Designing an antibody Fv against the DUF1289 domain-containing protein of Ramlibacter algicola

The site on this target poses a mixed chemical problem. Its middle is greasy: I34 and L36 in a loop, I48, V51 and V52 on a helix, with the cysteines C28 and C32 alongside. Charge is close by, positive at R33 and negative at D49 and E88, and the helix runs on through G53, W54, G55 and A56. A binder has to cover the nonpolar surface, cope with the charges and fit closely around the backbone. The structures here are modelled, and every reported effect on binding comes from a computed interface score, not from an experiment.

Target sequence: MIDAARHVQGEWPKVQALAADERVPSPCNDVCRIDLASGFCEGCLRTIDEVVGWGASSDEQKREVWEQLKLRADAIAGGRPHPSPLPEGEGGQP

The starting binder is an antibody Fv, with each chain numbered sequentially from its first residue.

Starting design, heavy chain then light chain: VH: EVQLLESGGGLVQPGGSLRLSCAASGFTLSGYNMMWVRQAPGKGLEWVSSILGGGDLKFYADTVKGRFTISRDNSKNTLYLQMNSLRAEDTAVYYCAREPSFGNKKPDYWGQGTLVTVSS VL: QSALTQPASVSGSPGQSITISCTGTSSNIGGYNLVSWYQQHPGKAPKLMIYDVSKRPSGVSNRFSGSKSGNTASLTISGLQAEDEADYYCSSYGTGMEIVFGTGTKVTVL

In the starting model, heavy-chain L57 and F59 cover the target's cysteines, and the heavy-chain N33 side chain hydrogen-bonds to the backbone of V52. Light-chain Y32, L34, Y93 and M97 gather around I48, while light-chain T95 pairs backbone to backbone with I34. Each candidate below is compared with the parent, meaning the best design so far.

1. The first candidate carries the heavy-chain substitution G31Y, in CDR-H1. Predicted binding is weaker than the parent's, so the starting design remains the parent. G31 only grazes the target's G55 and A56, and the model does not place Y31 reliably. A likely reason is size: a large ring replaces a residue with no side chain, close to the target backbone.

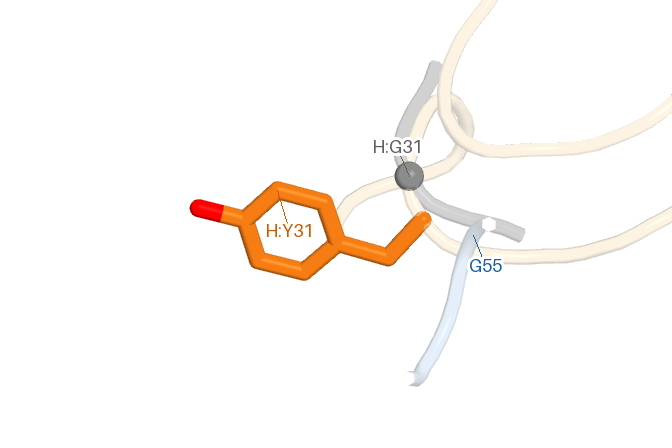
Heavy-chain G31Y near the target's G55, with the old side chain in gray, the new one in orange and target residues in blue. Each close-up shows one of several predicted models, with close polar atoms joined by dashes; some don't hold up in repeat predictions, and the text doesn't count them.

2. Heavy-chain G31N puts a smaller, polar side chain at the same CDR-H1 position. Predicted affinity is about the same, and the parent stays. N31 touches G55 and A56 as lightly as glycine did. Light-chain Y32 now also rests against I34, with no visible benefit. The asparagine probably adds too little contact to matter.

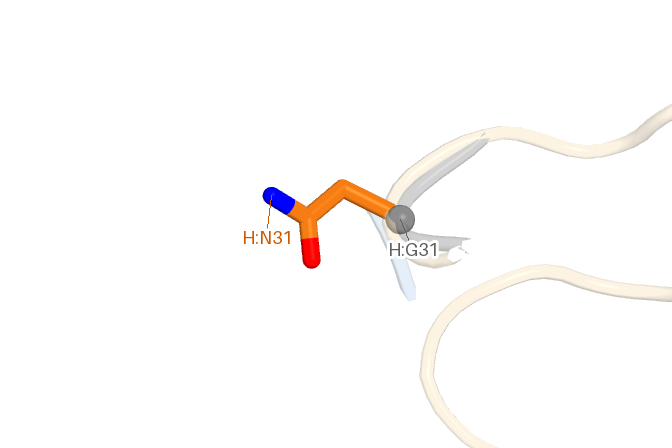
Heavy-chain G31N, with no target residue close enough to be drawn.

3. Heavy-chain G54T, in CDR-H2, makes predicted binding far weaker, and the parent is kept. G54 makes only slight contact with the target's G55, yet the model finds no dependable placement for T54. Threonine's added bulk may crowd a place where glycine leaves room.

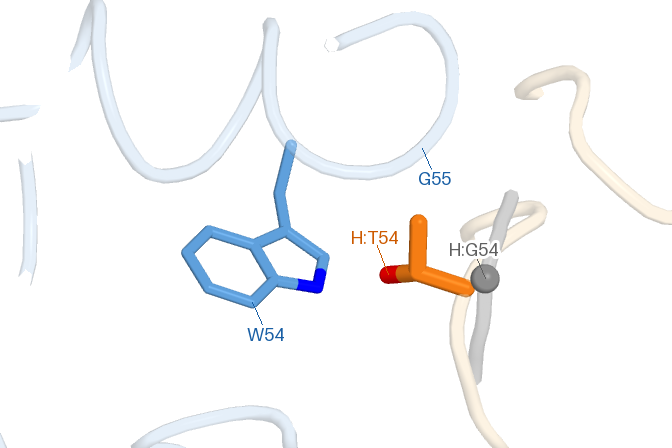
Heavy-chain G54T laid onto the parent's pose, near the target's W54 and G55.

4. This candidate pairs two light-chain substitutions, K55T in CDR-L2 and G94L in CDR-L3. Predicted affinity is far lower, and the parent does not change. K55 brushes the target's G89 and G94 brushes I48; neither replacement is positioned with confidence. The old contacts are too slight to explain so large a drop, and the pair cannot be separated.

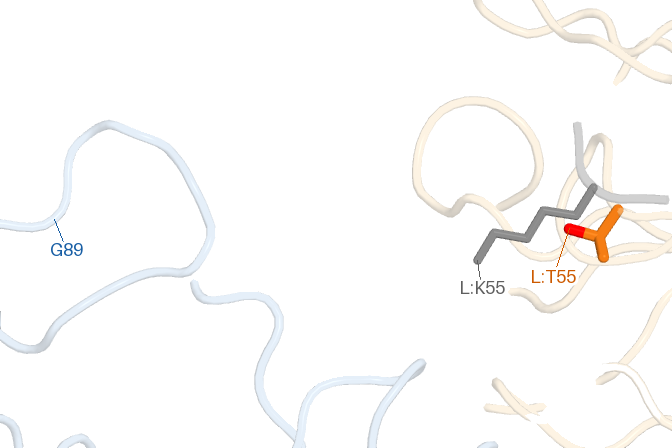
Light-chain K55T near the target's G89.

5. Light-chain Y32F, in CDR-L1, gives far stronger predicted binding and becomes the new parent. Y32 sits against I48 and E88; F32 instead covers I34, L36 and I48. Light-chain T95 gains a hydrogen bond to R33 but loses its packing on I34, and M97 reaches C32. Because this is a single substitution, the gain belongs to it. Losing the hydroxyl leaves a wholly nonpolar ring, which probably suits this greasy patch better.

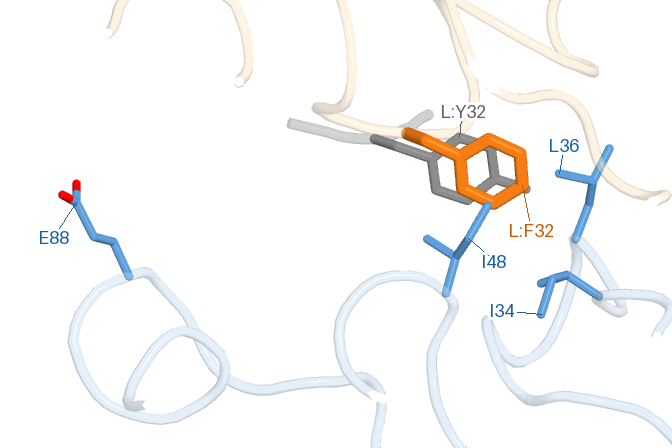
Light-chain Y32F among the target's I34, L36, I48 and E88.

6. Light-chain F32L and G94D are tried together on the new parent. Predicted binding is weaker, so F32 and G94 stay. L32 keeps I48 but gives up I34 and L36, while D94 touches I48 as marginally as glycine did. T95 regains packing on I34 and loses its hydrogen bond to R33. The smaller leucine may cover too little surface, though the aspartate could also contribute.

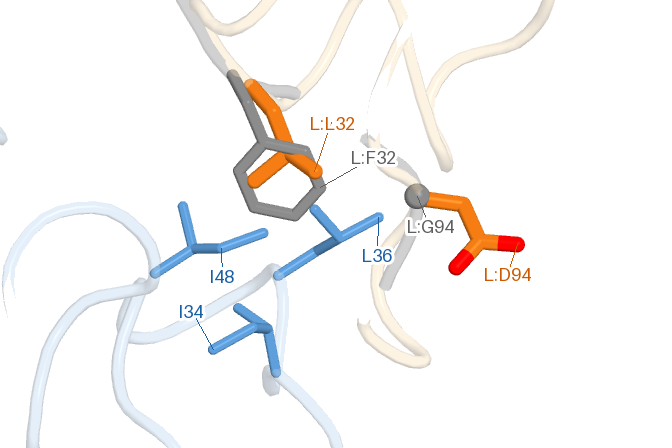
Light-chain F32L and G94D near the target's I34, L36 and I48.

7. Two large aromatic residues enter CDR-L3 through light-chain G96Y and M97W. Predicted affinity falls a long way, and the parent is retained. G96 only skims C32 and R33, whereas M97 lies against C32, I34, I48 and V51. Neither new side chain has a trustworthy position in the model. So much added bulk at neighboring positions may not fit, but which residue does more harm is unknown.

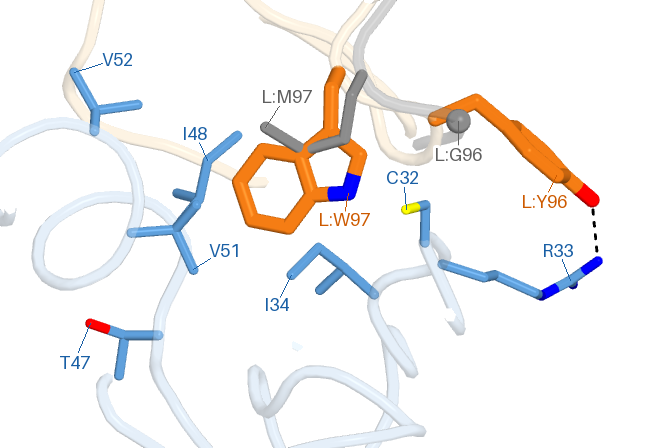
Light-chain G96Y and M97W near the target's C32, R33, I34, T47, I48, V51 and V52.

8. Heavy-chain K105R, in CDR-H3, leaves predicted binding about where it was, and the parent carries on. Neither the lysine nor the arginine holds a steady contact with the target. Both are positively charged, so little change is unsurprising.

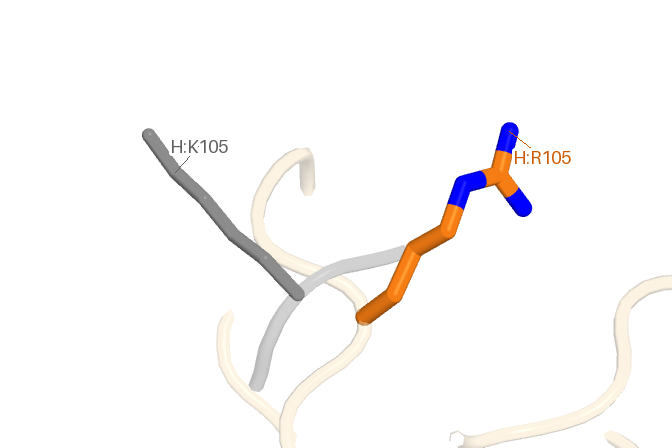
Heavy-chain K105R, with no target residue close enough to be drawn.

9. Here heavy-chain L52K, in CDR-H2, is joined by light-chain Y93D, in CDR-L3. Predicted binding is much weaker, and the parent remains. L52 is at the edge of contact with V51, while Y93 covers I48 and V52. The model settles neither replacement. Both substitutions bring charge to nonpolar surroundings, a plausible cost, although their separate shares cannot be told.

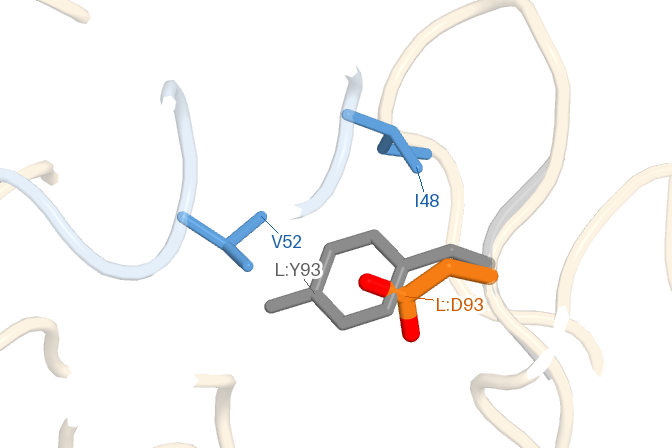
Light-chain Y93D laid onto the parent's pose, near the target's I48 and V52.

10. Heavy-chain G31Y returns, this time alongside light-chain F32. Predicted affinity is about the same as the parent's, and G31 is kept for now. Y31 is now placed, with its backbone hydrogen-bonded to the backbone of A56. That bond brings no clear gain by itself. The same substitution fared worse in the starting design, so its effect seems to depend on the rest of the interface.

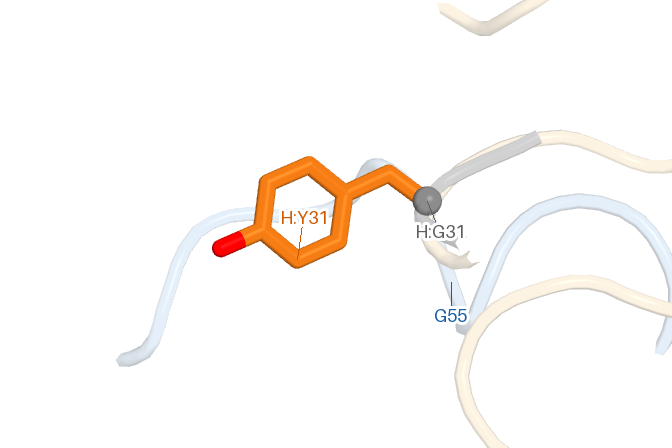
Heavy-chain G31Y near the target's G55.

11. Heavy-chain L57F, in CDR-H2, and F102Y, in CDR-H3, are made together. Predicted binding is essentially unchanged, and the parent stands. F57 keeps the leucine's contacts with C28 and C32 and adds D30. Y102 rests on V52 and G53, where F102 has no steady contact in this parent. The extra contacts do not translate into a predicted gain, and a small benefit from one substitution could be hiding a small cost from the other.

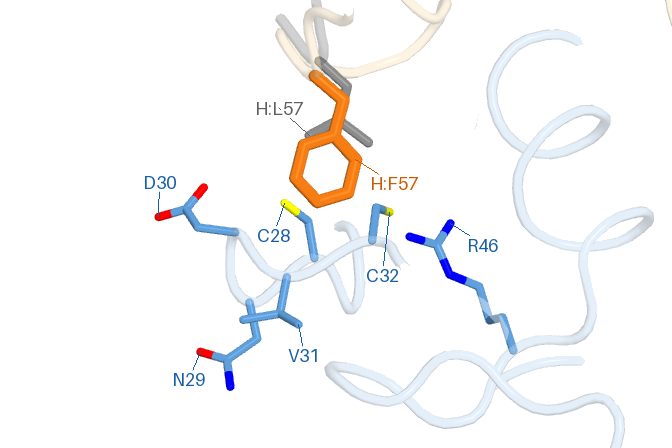
Heavy-chain L57F near the target's C28, N29, D30, V31, C32 and R46.

12. Heavy-chain L57R is combined with light-chain L34F, in CDR-L1. Predicted affinity is lower, and both leucines are kept. R57 still covers C28 and C32, and its side chain hydrogen-bonds to the backbone of D30. F34 spreads from I48 to D49 and V52. Meanwhile, light-chain F32 loses L36. That loss may outweigh the new contacts, but the pair does not show which substitution is responsible.

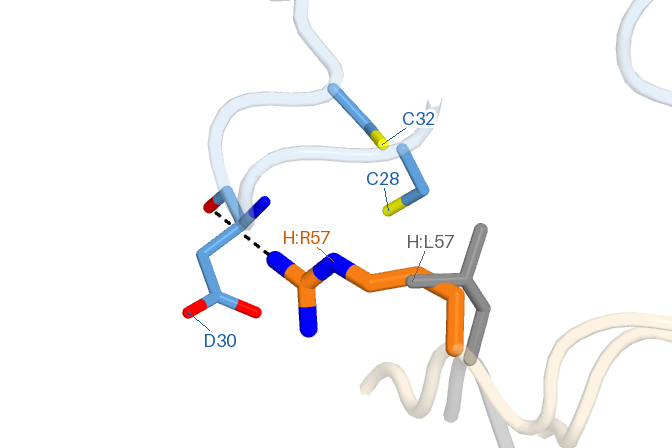
Heavy-chain L57R near the target's C28, D30 and C32.

13. Light-chain L34E is tested alone, and predicted binding is weaker; the parent keeps L34. The leucine packs against I48, whereas E34 brings a negative charge close to the target's negative D49. Light-chain N33 gains a side-chain hydrogen bond to the backbone of E88, and T95 loses its bond to R33. Repulsion between like charges, together with the lost nonpolar contact, is the likely reason.

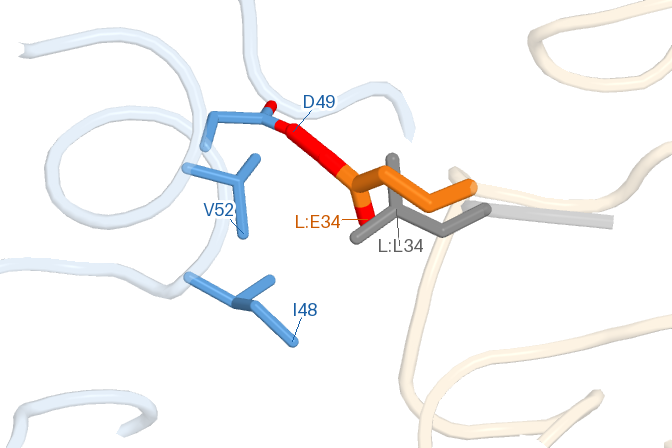
Light-chain L34E near the target's I48, D49 and V52.

14. Both substitutions in this candidate, light-chain S27P and F32N, fall in CDR-L1. Predicted affinity is lower, and the parent holds. P27 gains packing on L36, but N32 merely grazes I48 and D49 where F32 covered I34, L36 and I48. Elsewhere, heavy-chain N104 gains a side-chain hydrogen bond to the backbone of A56, and light-chain L34 extends to D49 and V52, while T95 loses R33 and M97 loses C32. A small polar residue probably replaces the nonpolar ring poorly, though S27P is not isolated.

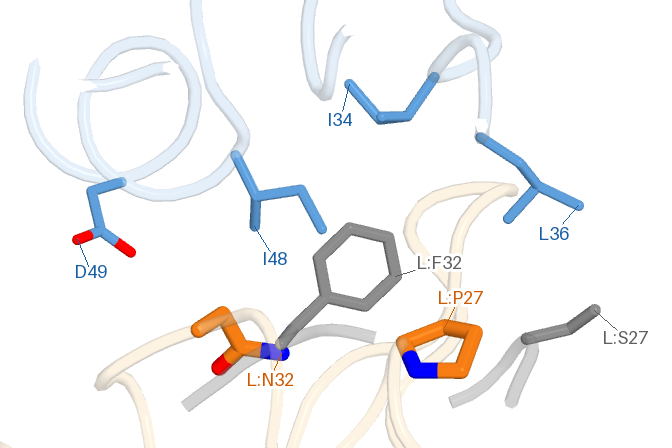
Light-chain S27P and F32N near the target's I34, L36, I48 and D49.

15. Heavy-chain P107K, in CDR-H3, makes no real difference to predicted binding, and the parent is unchanged. Neither proline nor lysine contacts the target steadily. The hydrogen bond from light-chain T95 to R33 disappears, yet the prediction hardly moves, so that bond may not be decisive.

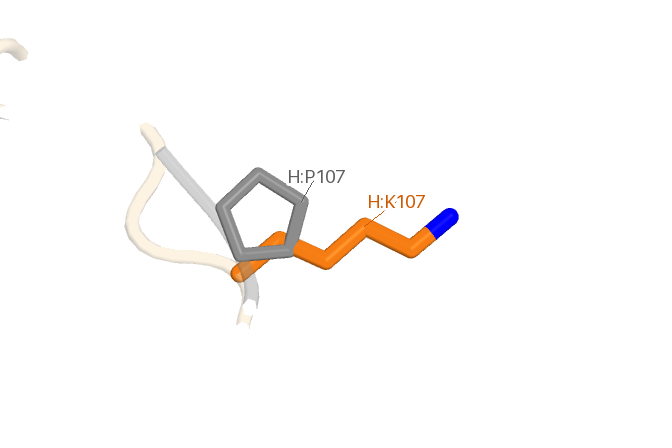
Heavy-chain P107K, with no target residue close enough to be drawn.

16. Light-chain F32Y restores the original tyrosine, and K55R accompanies it in CDR-L2. Predicted binding is far weaker, and the parent keeps F32. Y32 holds I48 but not I34 or L36; T95 packs on I34 again and loses R33. Residue 55 has no steady target contact in either form. The likeliest reason is the polar hydroxyl back in a greasy patch, in line with the earlier Y32F result, though K55R is not ruled out.

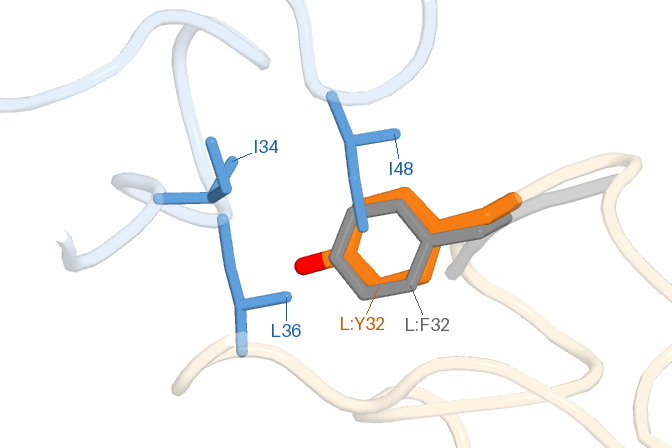
Light-chain F32Y near the target's I34, L36 and I48.

17. Heavy-chain G31Y is now paired with light-chain M97L, in CDR-L3. Predicted affinity is higher, and this candidate becomes the parent. The Y31 backbone again hydrogen-bonds to the backbone of A56. L97 stays on I34 and I48 but gives up C32 and V51, so contacts alone do not explain the gain. As G31Y was neutral in the same parent, the leucine probably helps, either directly or in combination with Y31.

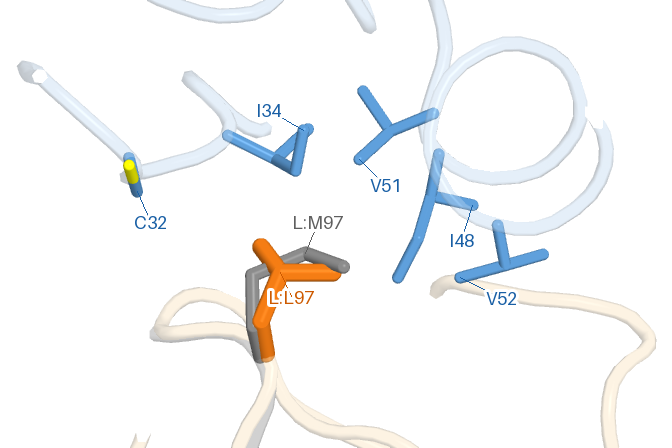
Light-chain M97L near the target's C32, I34, I48, V51 and V52.

The last candidate is the overall best. It differs from the starting design by heavy-chain G31Y and light-chain Y32F and M97L, and its predicted binding is far stronger than the start's. The model of its interface is only moderately confident.

Final design, heavy chain then light chain: VH: EVQLLESGGGLVQPGGSLRLSCAASGFTLSYYNMMWVRQAPGKGLEWVSSILGGGDLKFYADTVKGRFTISRDNSKNTLYLQMNSLRAEDTAVYYCAREPSFGNKKPDYWGQGTLVTVSS VL: QSALTQPASVSGSPGQSITISCTGTSSNIGGFNLVSWYQQHPGKAPKLMIYDVSKRPSGVSNRFSGSKSGNTASLTISGLQAEDEADYYCSSYGTGLEIVFGTGTKVTVL

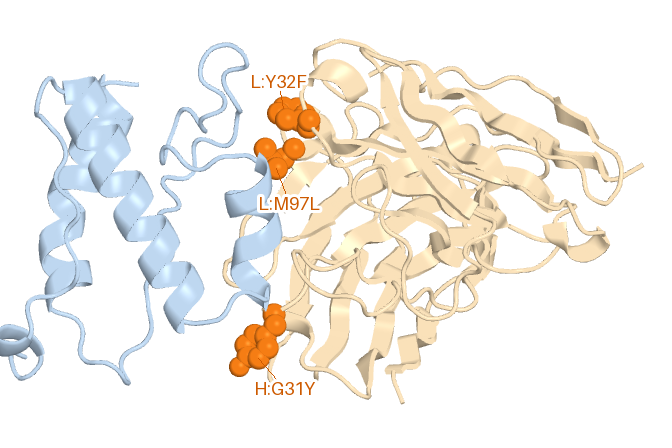
The whole final complex, with the target in pale blue, the binder in pale orange and the side chains that differ from the start as orange spheres.

What this target wants from a binder, as far as the predictions go, is a nonpolar light-chain surface over I34, L36 and I48. Light-chain 32 matters most clearly. Phenylalanine is favored there, and tyrosine, leucine and asparagine all do worse, although the last two were tried only alongside other substitutions. Light-chain 34 favors leucine: glutamate is worse alone, and phenylalanine was worse in a pair. At light-chain 97, a medium-sized nonpolar side chain seems best, with leucine promising and tryptophan doubtful. Light-chain Y93 is best kept, since aspartate was part of a much weaker pair.

On the heavy chain, the predictions favor keeping G54 small. Position 31 accepts asparagine or, once light-chain F32 is present, tyrosine. A nonpolar residue at 57 suits the cysteines; phenylalanine looks tolerable there, while arginine remains in doubt. Heavy-chain N33 and F59 and light-chain T95 hold contacts in the final model but were never varied, so their importance is untested. Heavy-chain 105 and 107 offer little leverage.

The predictions advise against negative charge near D49, charged residues in the greasy center and added bulk where a glycine sits close to the target. They also caution against counting contacts: several candidates gained some without any predicted benefit, and the final one improved while losing two.